The target is a regulatory protein of the LuxR family from Pseudonocardia oroxyli, and the sequence used may be only one domain of it. Proteins of this family typically control transcription by binding DNA through a helix-turn-helix.

Target sequence: MPSFGLAAADAADRGYLHRGLGSSGYPAHVLLGARSPVLAAAHDCIGDGKVCSSFLWSVGAFHAPAGHVRVTVLVAPEEAPSGLAALALLSPVTELHGLTPRELEVLGLLVEGCSNREIARTLVVAPRTVAAHLEHVLEKLRVPTRTLAAVRAERDGLYVPSPSRRNA

The site is largely greasy. A strand running from Ala85 to Leu90 offers its backbone edge, helical residues Leu39, Ala42, His43 and Ile46 lie alongside, and a loop from Leu32 to Arg35 adds the one strong positive charge, Arg35.

The binder is a nanobody, a single antibody domain that usually grips through three loops, CDR1, CDR2 and CDR3. Residues are numbered sequentially along the chain.

Starting binder sequence: QVKLQESGGGLVQPGGSLRLSCASSVPISRFDAMGWYRQAPGKQRELVAGIDDDGSTDYADSVKGRFTISRDDAKNTVFLQMNSLTTEDTAVYYCNADLGLGNIIMFYWGQGTQVTVSS

Computed backbone of the complex, before any changes:
């Protein structure tokens, strides 16, 4: 509870705000806009009923060393100031377990519950390519099934959300 | 601090029009994006329309061509013009605003305004 407002104030006080002026950081305003897919993904997290969710977002090596940032969505508690529904914290990615950018996208679609055929269609690849990616994902995450991979990916925020199937 | 207040909802017949307003207690030029979401009973909240600080807009496919989002920075207000309404548009409509501060994005929501489309 208290950490929600303290996290926002702490980030501002520690100078994270100045990174939005074109520095080589991961400034939040670069990701914002009416058509921004990251906002859609964050809003989906707010609607899921979870207090805290996280996922990865591709920003390219210019903006982050691993080409990704972690987006952690914290839903505001009922005691929060009127109007504030949530915040999202952009932070460095600390561990990817050797997952490639494509494998992170496959994981995002697994979290959505997509079949291999649906994943292949969405990523515009052959179904056998999806199966190969999934095999590598299972090995890298040390889990025996796609269901457990999806559970771990969602729990640990080890995925890139698909652009919303919802009208992409 | 930041407050978003929706108005303009109500009961309207199919084919009718409504204009929603969202007044902000702070200059809307501060926000990186503003928009409208809606939630019908038993459904998840969904994006209806968005507008960013340079005026770029986006719409859900279900409302494209019928709804228009706009902003008036002098009045600190965002509008949603809703035309050709159908019963499928019945929902609580929420104004939202997103603000980036360094490595944080803040999401603000209004209390919602009811739109009911029925004959």
């Amino acid at each position: 509870m208290p950490s929600f407002g303290l996290a926002a104030a702490d980030a501002a006080d520690r100078g994270y705000l100045h990174r939005g002026l074109g520095s080589s950081g991961y400034p939040a305003h670069v990701l914002l806009g009416a058509r921004s897919p990251v906002l859609a993904a964050a809003h989906d997290c707010i609607g899921d009923g979870k207090v805290c969710s996280s996922f990865l977002w591709s920003v390219g090596a210019f903006h982050a060393p691993a080409g990704h940032v972690r987006v952690t969505v914290l839903v505001a508690p009922e005691e929060a100031p009127s109007g504030l529904a949530a915040l999202a914290l952009l932070s460095p990615v600390t561990e990817l377990h050797g997952l490639t950018p494509r494998e992170l996208e496959v994981l995002g679609l697994l979290v959505e519950g997509c079949s291999n055929r649906e994943i292949a269609r969405t990523l515009v690849v052959a179904p056998r390519t999806v199966a190969a990616h999934l095999e590598h994902v299972l090995e890298k995450l040390r889990v025996p099934t796609r269901t457990l991979a999806a559970v771990r990916a969602e729990r640990d925020g080890l995925y890139v959300p698909s652009p919303s199937r919802r009208n992409a | 601090q930041v407050k978003l207040q929706e108005s303009g909802g109500g009961l309207v017949q199919p084919g009718g029009s409504l204009r929603l307003s969202c007044a902000s207690s702070v200059p809307i030029s501060r926000f990186d994006a503003m928009g409208w979401y809606r939630q019908a009973p038993g459904k998840q909240r969904e994006l209806v329309a968005g507008i960013d600080d340079d005026g770029s807009t986006d719409y859900a496919d279900s409302v494209k061509g019928r709804f228009t989002i706009s902003r008036d920075d002098a009045k600190n207000t965002v509008f949603l013009q809703m035309n050709s309404l159908t019963t499928e548009d019945t929902a609580v409509y929420y104004c939202n605003a997103d603000l980036g501060l360094g490595n944080i994005i803040m999401f603000y929501w209004g209390q919602g305004t009811q739109v009911t489309v029925s004959s």

In its modelled complex, CDR3 did most of the work. Binder residues Gly102, Asn103, Ile105 and Phe107 made backbone hydrogen bonds to the target, while Ile105 and Phe107 also buried their side chains against it. In CDR2, Asp58 formed a salt bridge with target Arg35.

Nothing here was measured in a laboratory: the structures are computed, and each effect was judged by how a structure prediction model scored the interface. Each mutant was compared with the working design, meaning the best one so far.

## Mutant 1: Ala33Val + Leu101Phe + Met106Ile

This triple swap outperformed the starting design in silico and became the working design. In CDR1, Ala33 had only grazed the target, whereas Val33 packed against target Leu32, Gly33 and Leu39. In CDR3, residue 106 moved its contact from target Leu84 to Leu87, and Phe101 found no steady partner. The larger greasy side chain at 33 may have helped, but the three swaps were not separated.

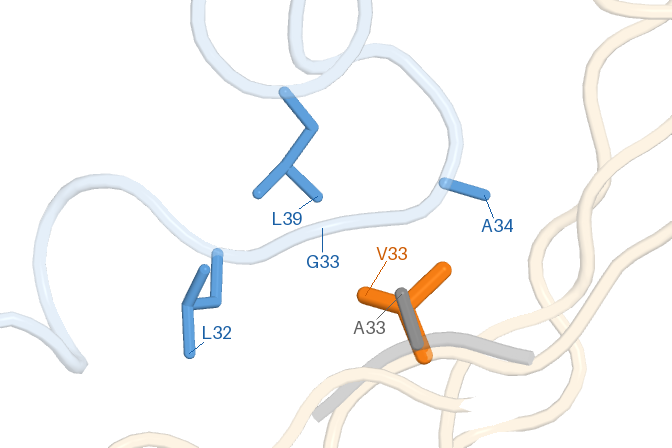
Ala33Val, with the old side chain in gray, the new one in orange and target residues Leu32, Gly33, Ala34 and Leu39 in blue. Dashes in these pictures mark polar contacts in a single prediction; a bond that most other predictions lack is treated as absent in the text.

## Mutant 2: Asn103Leu

This CDR3 swap was predicted to be tolerated, with no real change in score, so the working design stayed as it was. Asn103 had used its side chain to hydrogen-bond to the backbone of target Leu90, and its own backbone made a second bond there. Leu103 kept the backbone bond and the packing on Leu90 but lost the side-chain bond. Greasy contact with a leucine may have made up for the lost polar one.

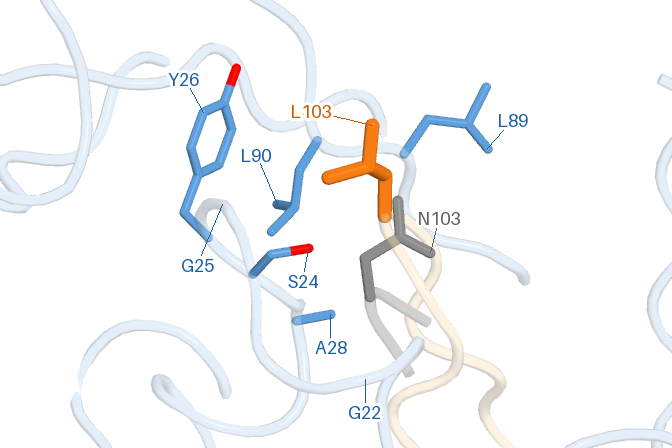
Asn103Leu beside target residues Gly25, Leu89 and Leu90.

## Mutant 3: Ile105Gly

Computed binding went down sharply, and the swap was dropped. Ile105, in the middle of CDR3, had packed on target Leu32 and Leu39 while its backbone bonded to that of Ala88. With Gly105 the model could no longer place the binder with confidence. Glycine has no side chain to fill a greasy pocket, which probably cost the interface a central anchor.

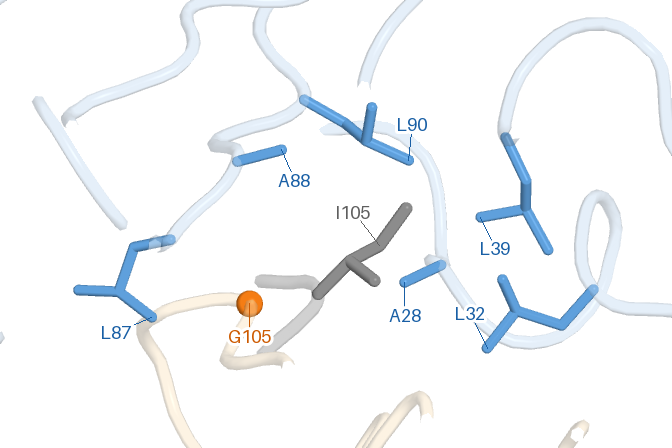
Ile105Gly laid onto the earlier design's pose, near target residues Leu32, Leu39 and Ala88.

## Mutant 4: Asp52Tyr + Gly102Met + Ile105Val

This mutant scored far below the working design and was set aside. Val105 kept all of Ile105's listed contacts, and Tyr52, in CDR2, still touched target Ala34 and reached Arg35. Met102, however, paired its backbone with target His29 instead of Ala28, the whole pose shifted, and CDR1 residues Asp32 and Val33 lost packing. The damage cannot be assigned to any one swap.

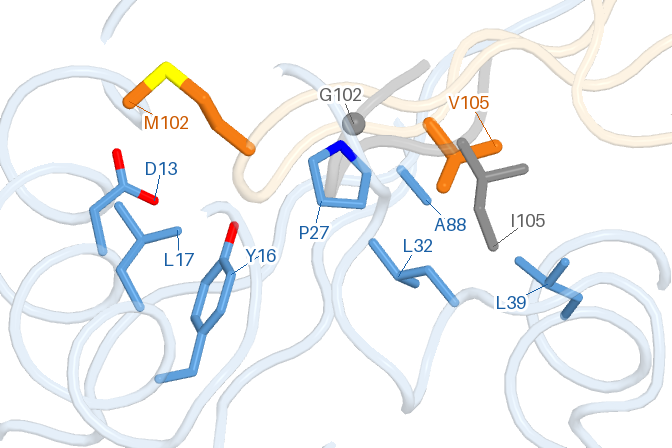
Ile105Val and Gly102Met, with target residues Leu32, Leu39 and Ala88 among those drawn.

## Mutant 5: Thr57Ser + Leu99Asp + Ile105Leu

The combination was predicted to be severely damaging, and the working design was kept. Thr57 in CDR2 and Leu99 in CDR3 had made only marginal contact, with Ile105 the real anchor among the three. No reliable placement survived. Asp99 brought a negative charge close to target Leu32, a poor match for a greasy side chain, but its share of the blame is unknown.

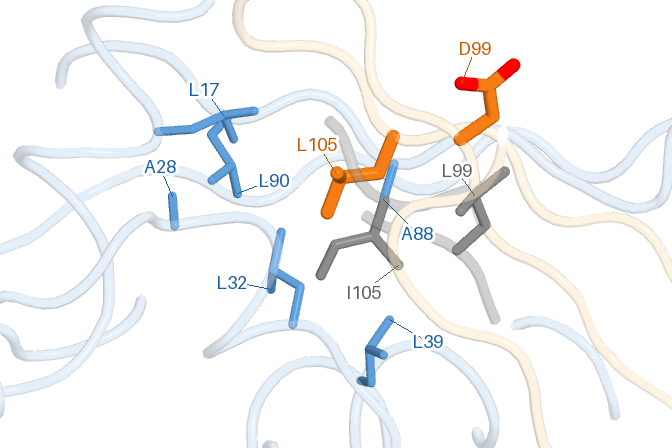
Ile105Leu and Leu99Asp, near target residues Leu32, Leu39 and Ala88.

## Mutant 6: Phe107Ile

The swap was predicted to be advantageous, and Ile107 was carried forward. Phe107, late in CDR3, had spread over target Leu39, Ala42, His43, Ile46, Leu87 and the alanines of the strand. Ile107 touched only His43, Ile46 and Ala86, though both backbone bonds, to Ala85 and Ala86, remained. A count of contacts would not have foreseen the gain; perhaps the smaller side chain fitted with less crowding.

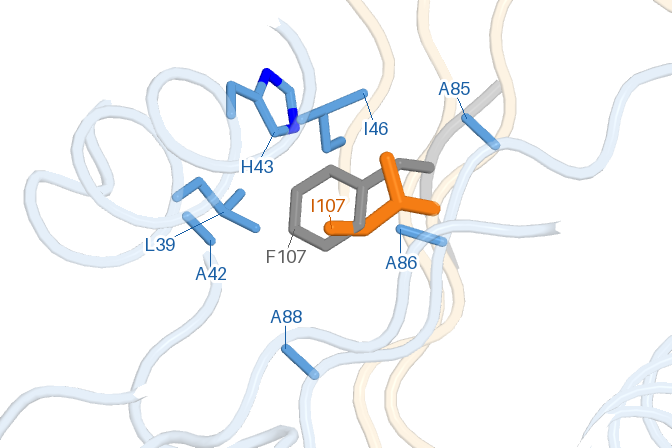
Phe107Ile against target residues Leu39, His43, Ile46 and Ala86.

## Mutant 7: Asp52Leu + Gly102Val + Ile104Leu

This one underperformed in silico, and none of its swaps was kept. All three new residues held their predecessors' listed contacts: Leu52 on target Gly33 and Ala34, Val102 through its backbone to Ala28, and Leu104 on Leu87. The changes came nearby, where target Arg35 exchanged its salt bridge with binder Asp58 for one with Asp61. These contacts do not settle why the score fell, or which swap was responsible.

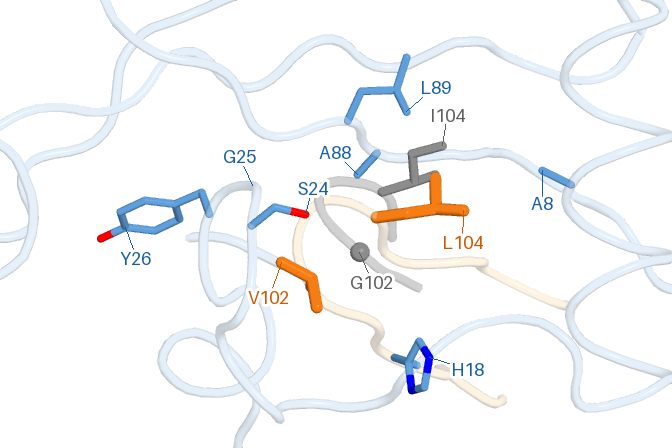
Gly102Val and Ile104Leu, with target residues Tyr26, Ala88 and Leu89 among those drawn.

## Mutant 8: Asp32Asn

Computed binding went up, and Asn32 joined the working design. Both Asp32 and Asn32, in CDR1, packed on target Leu32. The swap removed a negative charge while keeping nearly the same size and shape, which may have made it less costly to bury the residue beside a leucine. Elsewhere, binder Asp98 regained a hydrogen bond to target His43 that had disappeared when Ile107 came in.

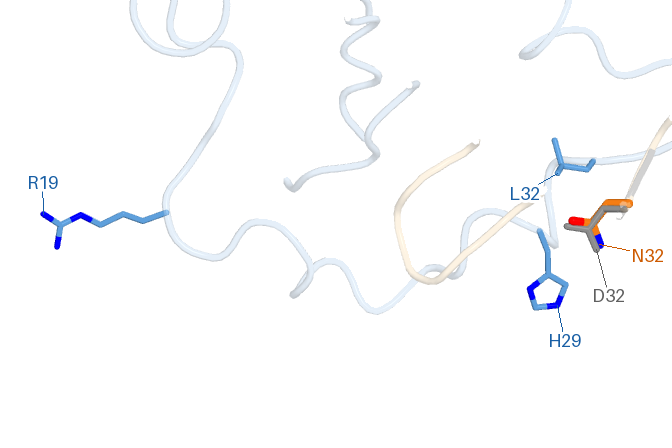
Asp32Asn beside target residues His29 and Leu32.

## Mutant 9: Asp98Gln

Gln98 scored below the working design, so Asp98 stayed. Asp98, at the base of CDR3, had packed on target Leu39 and hydrogen-bonded to His43. Gln98 bonded to the backbone of target Gly33 instead, and the pose shifted: Tyr37 let go of His43, and Asp52 left Gly33 and Ala34. An acid suits a histidine, which can carry a positive charge, better than a neutral amide does, and this may explain the loss.

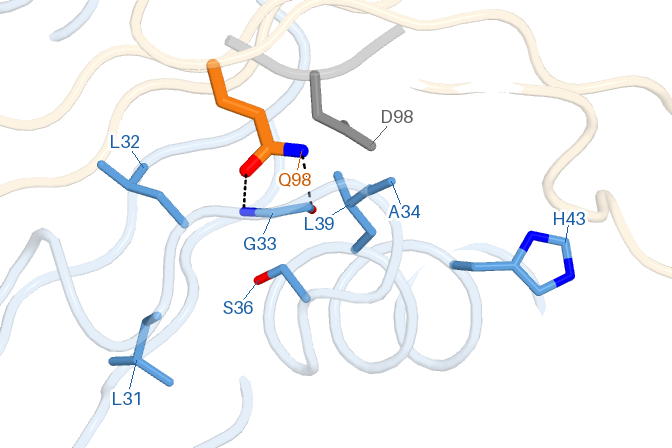
Asp98Gln, with target residues Gly33, Leu39 and His43.

## Mutant 10: Val33Ala + Asn103Asp + Ile107Leu

Computed binding collapsed, and the working design was unchanged. Before the swaps, Val33 packed on target Leu32 and Gly33, Asn103 was bonded to Leu90, and Ile107 sat against His43, Ile46 and Ala86. Afterward no trustworthy pose was left from which to read contacts. Three contact residues changed together, so the failure cannot be traced to one of them.

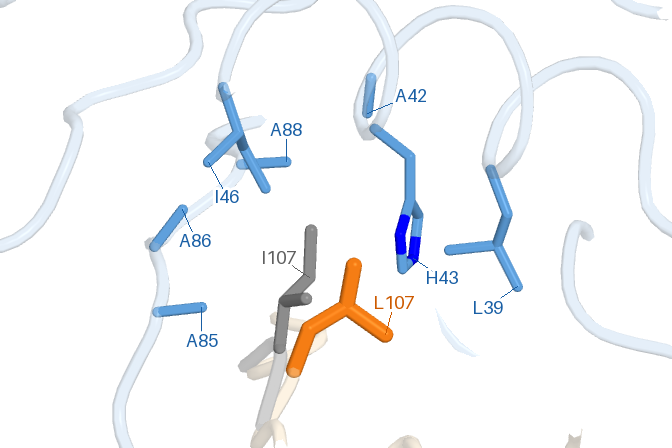
Ile107Leu laid onto the earlier design's pose, near target residues His43, Ile46 and Ala86.

## Mutant 11: Val33Leu

Leu33 was predicted to be damaging, and Val33 was retained. The new side chain packed on target Gly33 and Ala34 but gave up Leu32. Around it, binder Asp52 lost its contact with Gly33, while Asp98 and Trp109 both lost hydrogen bonds to target His43. The extra bulk in CDR1 may have disturbed these neighbors.

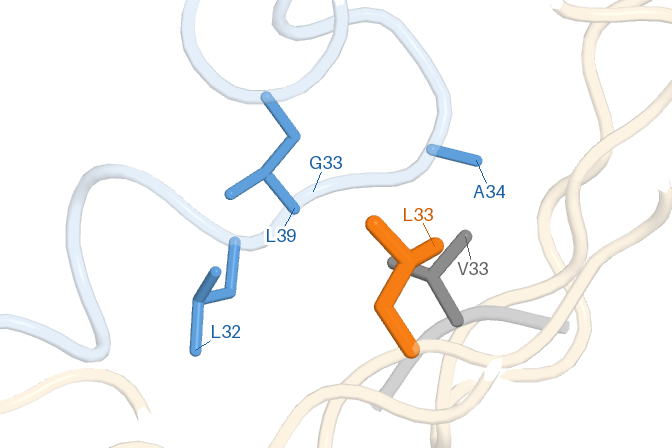
Val33Leu against target residues Leu32, Gly33 and Ala34.

## Mutant 12: Asn32Met

Met32 scored below the working design, which therefore kept Asn32. It still packed on target Leu32 and even added His29, so missing contact does not account for the drop. Since methionine is uncharged too, losing the charge cannot be all that position 32 needs; a compact polar side chain may matter as well.

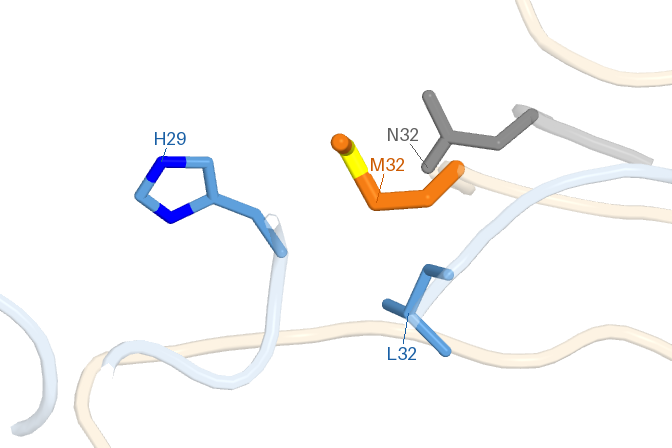
Asn32Met beside target residues His29 and Leu32.

## Mutant 13: Thr57Val

Val57 was predicted to be tolerated, leaving the score essentially level and the working design unchanged. In CDR2, both threonine and valine only grazed target Ala34. The two are similar in size, and with so little contact the change in polarity had little to act on.

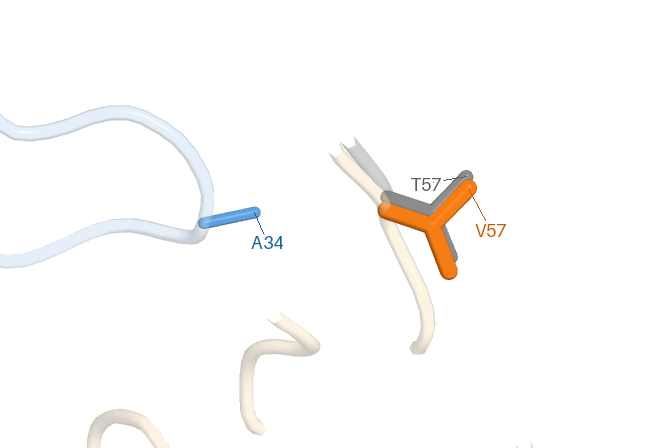
Thr57Val near target residue Ala34.

## Mutant 14: Ser56Val

Again there was no meaningful change in silico, and Ser56 remained. This CDR2 residue also sat at the margin, touching target Ala34 lightly before and after. In the model, binder Trp109 lost its hydrogen bond to His43 and its packing on Ile46, yet the score held.

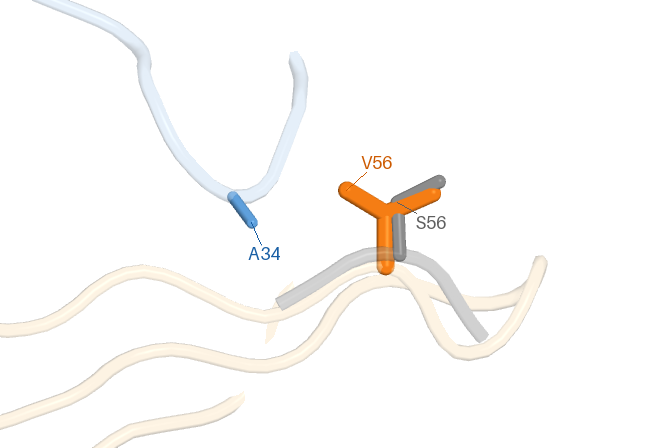
Ser56Val near target residue Ala34.

## Mutant 15: Ile51Thr + Asp52Ser + Ile105Leu

This mutant scored far below the working design, and its swaps were discarded. Leu105 kept every listed contact of Ile105, including the backbone bond to target Ala88. In CDR2, Ser52 barely reached Ala34, where Asp52 had packed on both Gly33 and Ala34. The pose shifted, and Asn32 and Val33 both came off target Leu32. Weakened CDR2 contact may have contributed, but the swaps were not tested apart.

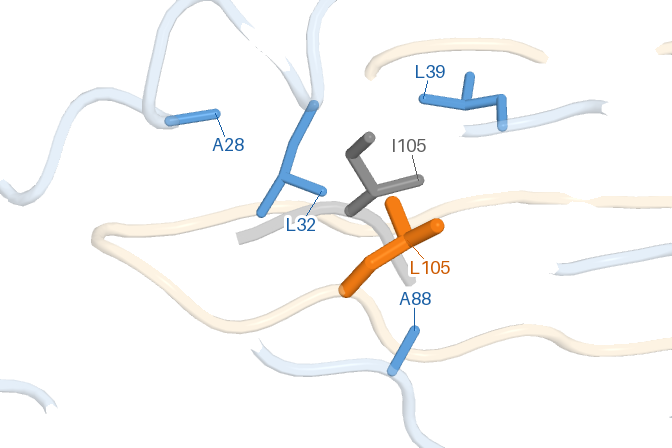
Ile105Leu, with target residues Ala28, Leu32, Leu39 and Ala88.

## Mutant 16: Ser56Ala

Ala56 matched the working design in silico, so nothing was carried forward. As with valine, contact with target Ala34 stayed slight. Neither the serine's hydroxyl nor added greasy bulk seemed to count for much here.

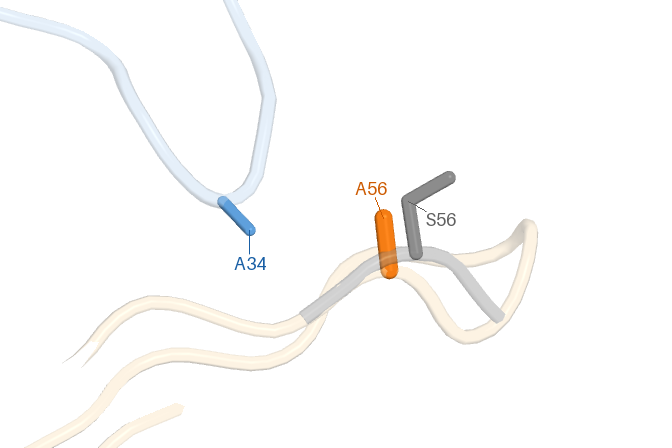
Ser56Ala near target residue Ala34.

## Mutant 17: Ile107Phe

Restoring the original phenylalanine underperformed in silico, and Ile107 stayed. Phe107 recovered its broad contact with target Leu39, Ala42, Leu87 and Ala88, and kept its backbone bonds to Ala85 and Ala86. Meanwhile binder Asn96 lost its packing on His43, and Trp109 its hydrogen bond there. The larger ring may have crowded these neighbors.

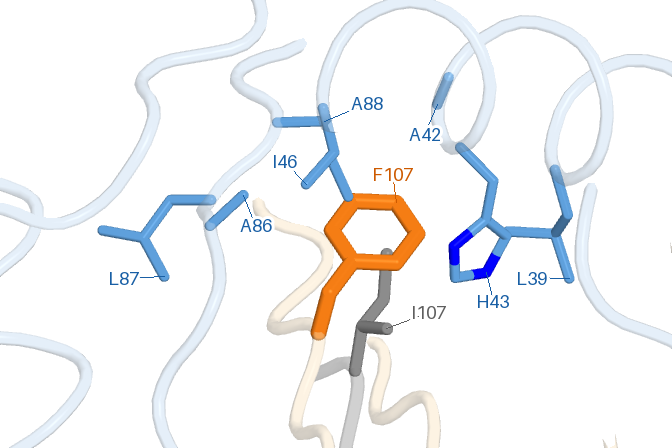
Ile107Phe against target residues Leu39, His43, Ile46 and Leu87.

## The best design

The working design after the last comparison was the one formed at Asp32Asn. It carried Asn32, Val33, Phe101, Ile106 and Ile107, and was predicted to bind far better than the start, with a confidently modelled interface.

Final binder sequence: QVKLQESGGGLVQPGGSLRLSCASSVPISRFNVMGWYRQAPGKQRELVAGIDDDGSTDYADSVKGRFTISRDDAKNTVFLQMNSLTTEDTAVYYCNADLGFGNIIIIYWGQGTQVTVSS

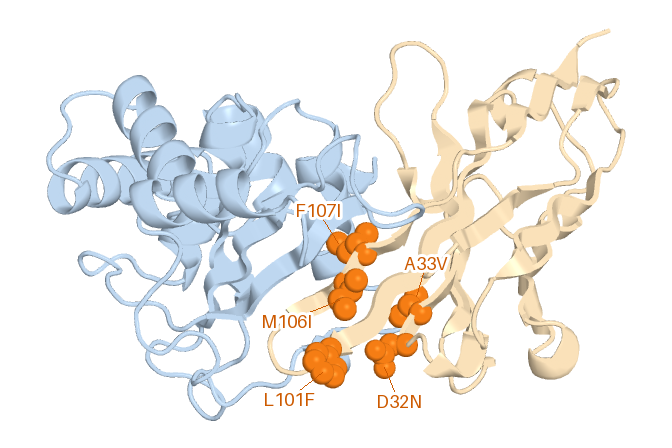
The whole final complex, with the target in pale blue, the binder in pale orange and the side chains that differ from the start as orange spheres.

## What this target wants from a binder

The predictions favor a CDR3 that lies along the target's Ala85–Leu90 strand, pairing backbone to backbone and pressing greasy side chains into the surface. Position 105 needs a side chain: glycine alone ruined the model. Isoleucine is the safe choice, since valine and leucine appeared only in failed combinations and remain unresolved. At 107, isoleucine was favored over phenylalanine in both directions, so wider contact is no guarantee of a better score. Position 103 accepted leucine as well as asparagine.

Polar groups matter at particular spots. Aspartate at 98 suits target His43 better than glutamine does. Asp58 faces target Arg35 and is worth keeping as its salt-bridge partner, though it was never varied. Changes at Asp52 came only in losing combinations, which advises caution but proves little.

In CDR1, the predictions favor asparagine at 32 over both aspartate and methionine, and valine at 33 over leucine. Valine's advantage over alanine there was seen only alongside other swaps. CDR2 positions 56 and 57 touch the target lightly and tolerated the single swaps tried, so they offer freedom but little expected gain. Above all, avoid emptying the greasy center of CDR3, overfilling positions 33 and 107, and changing several anchors at once.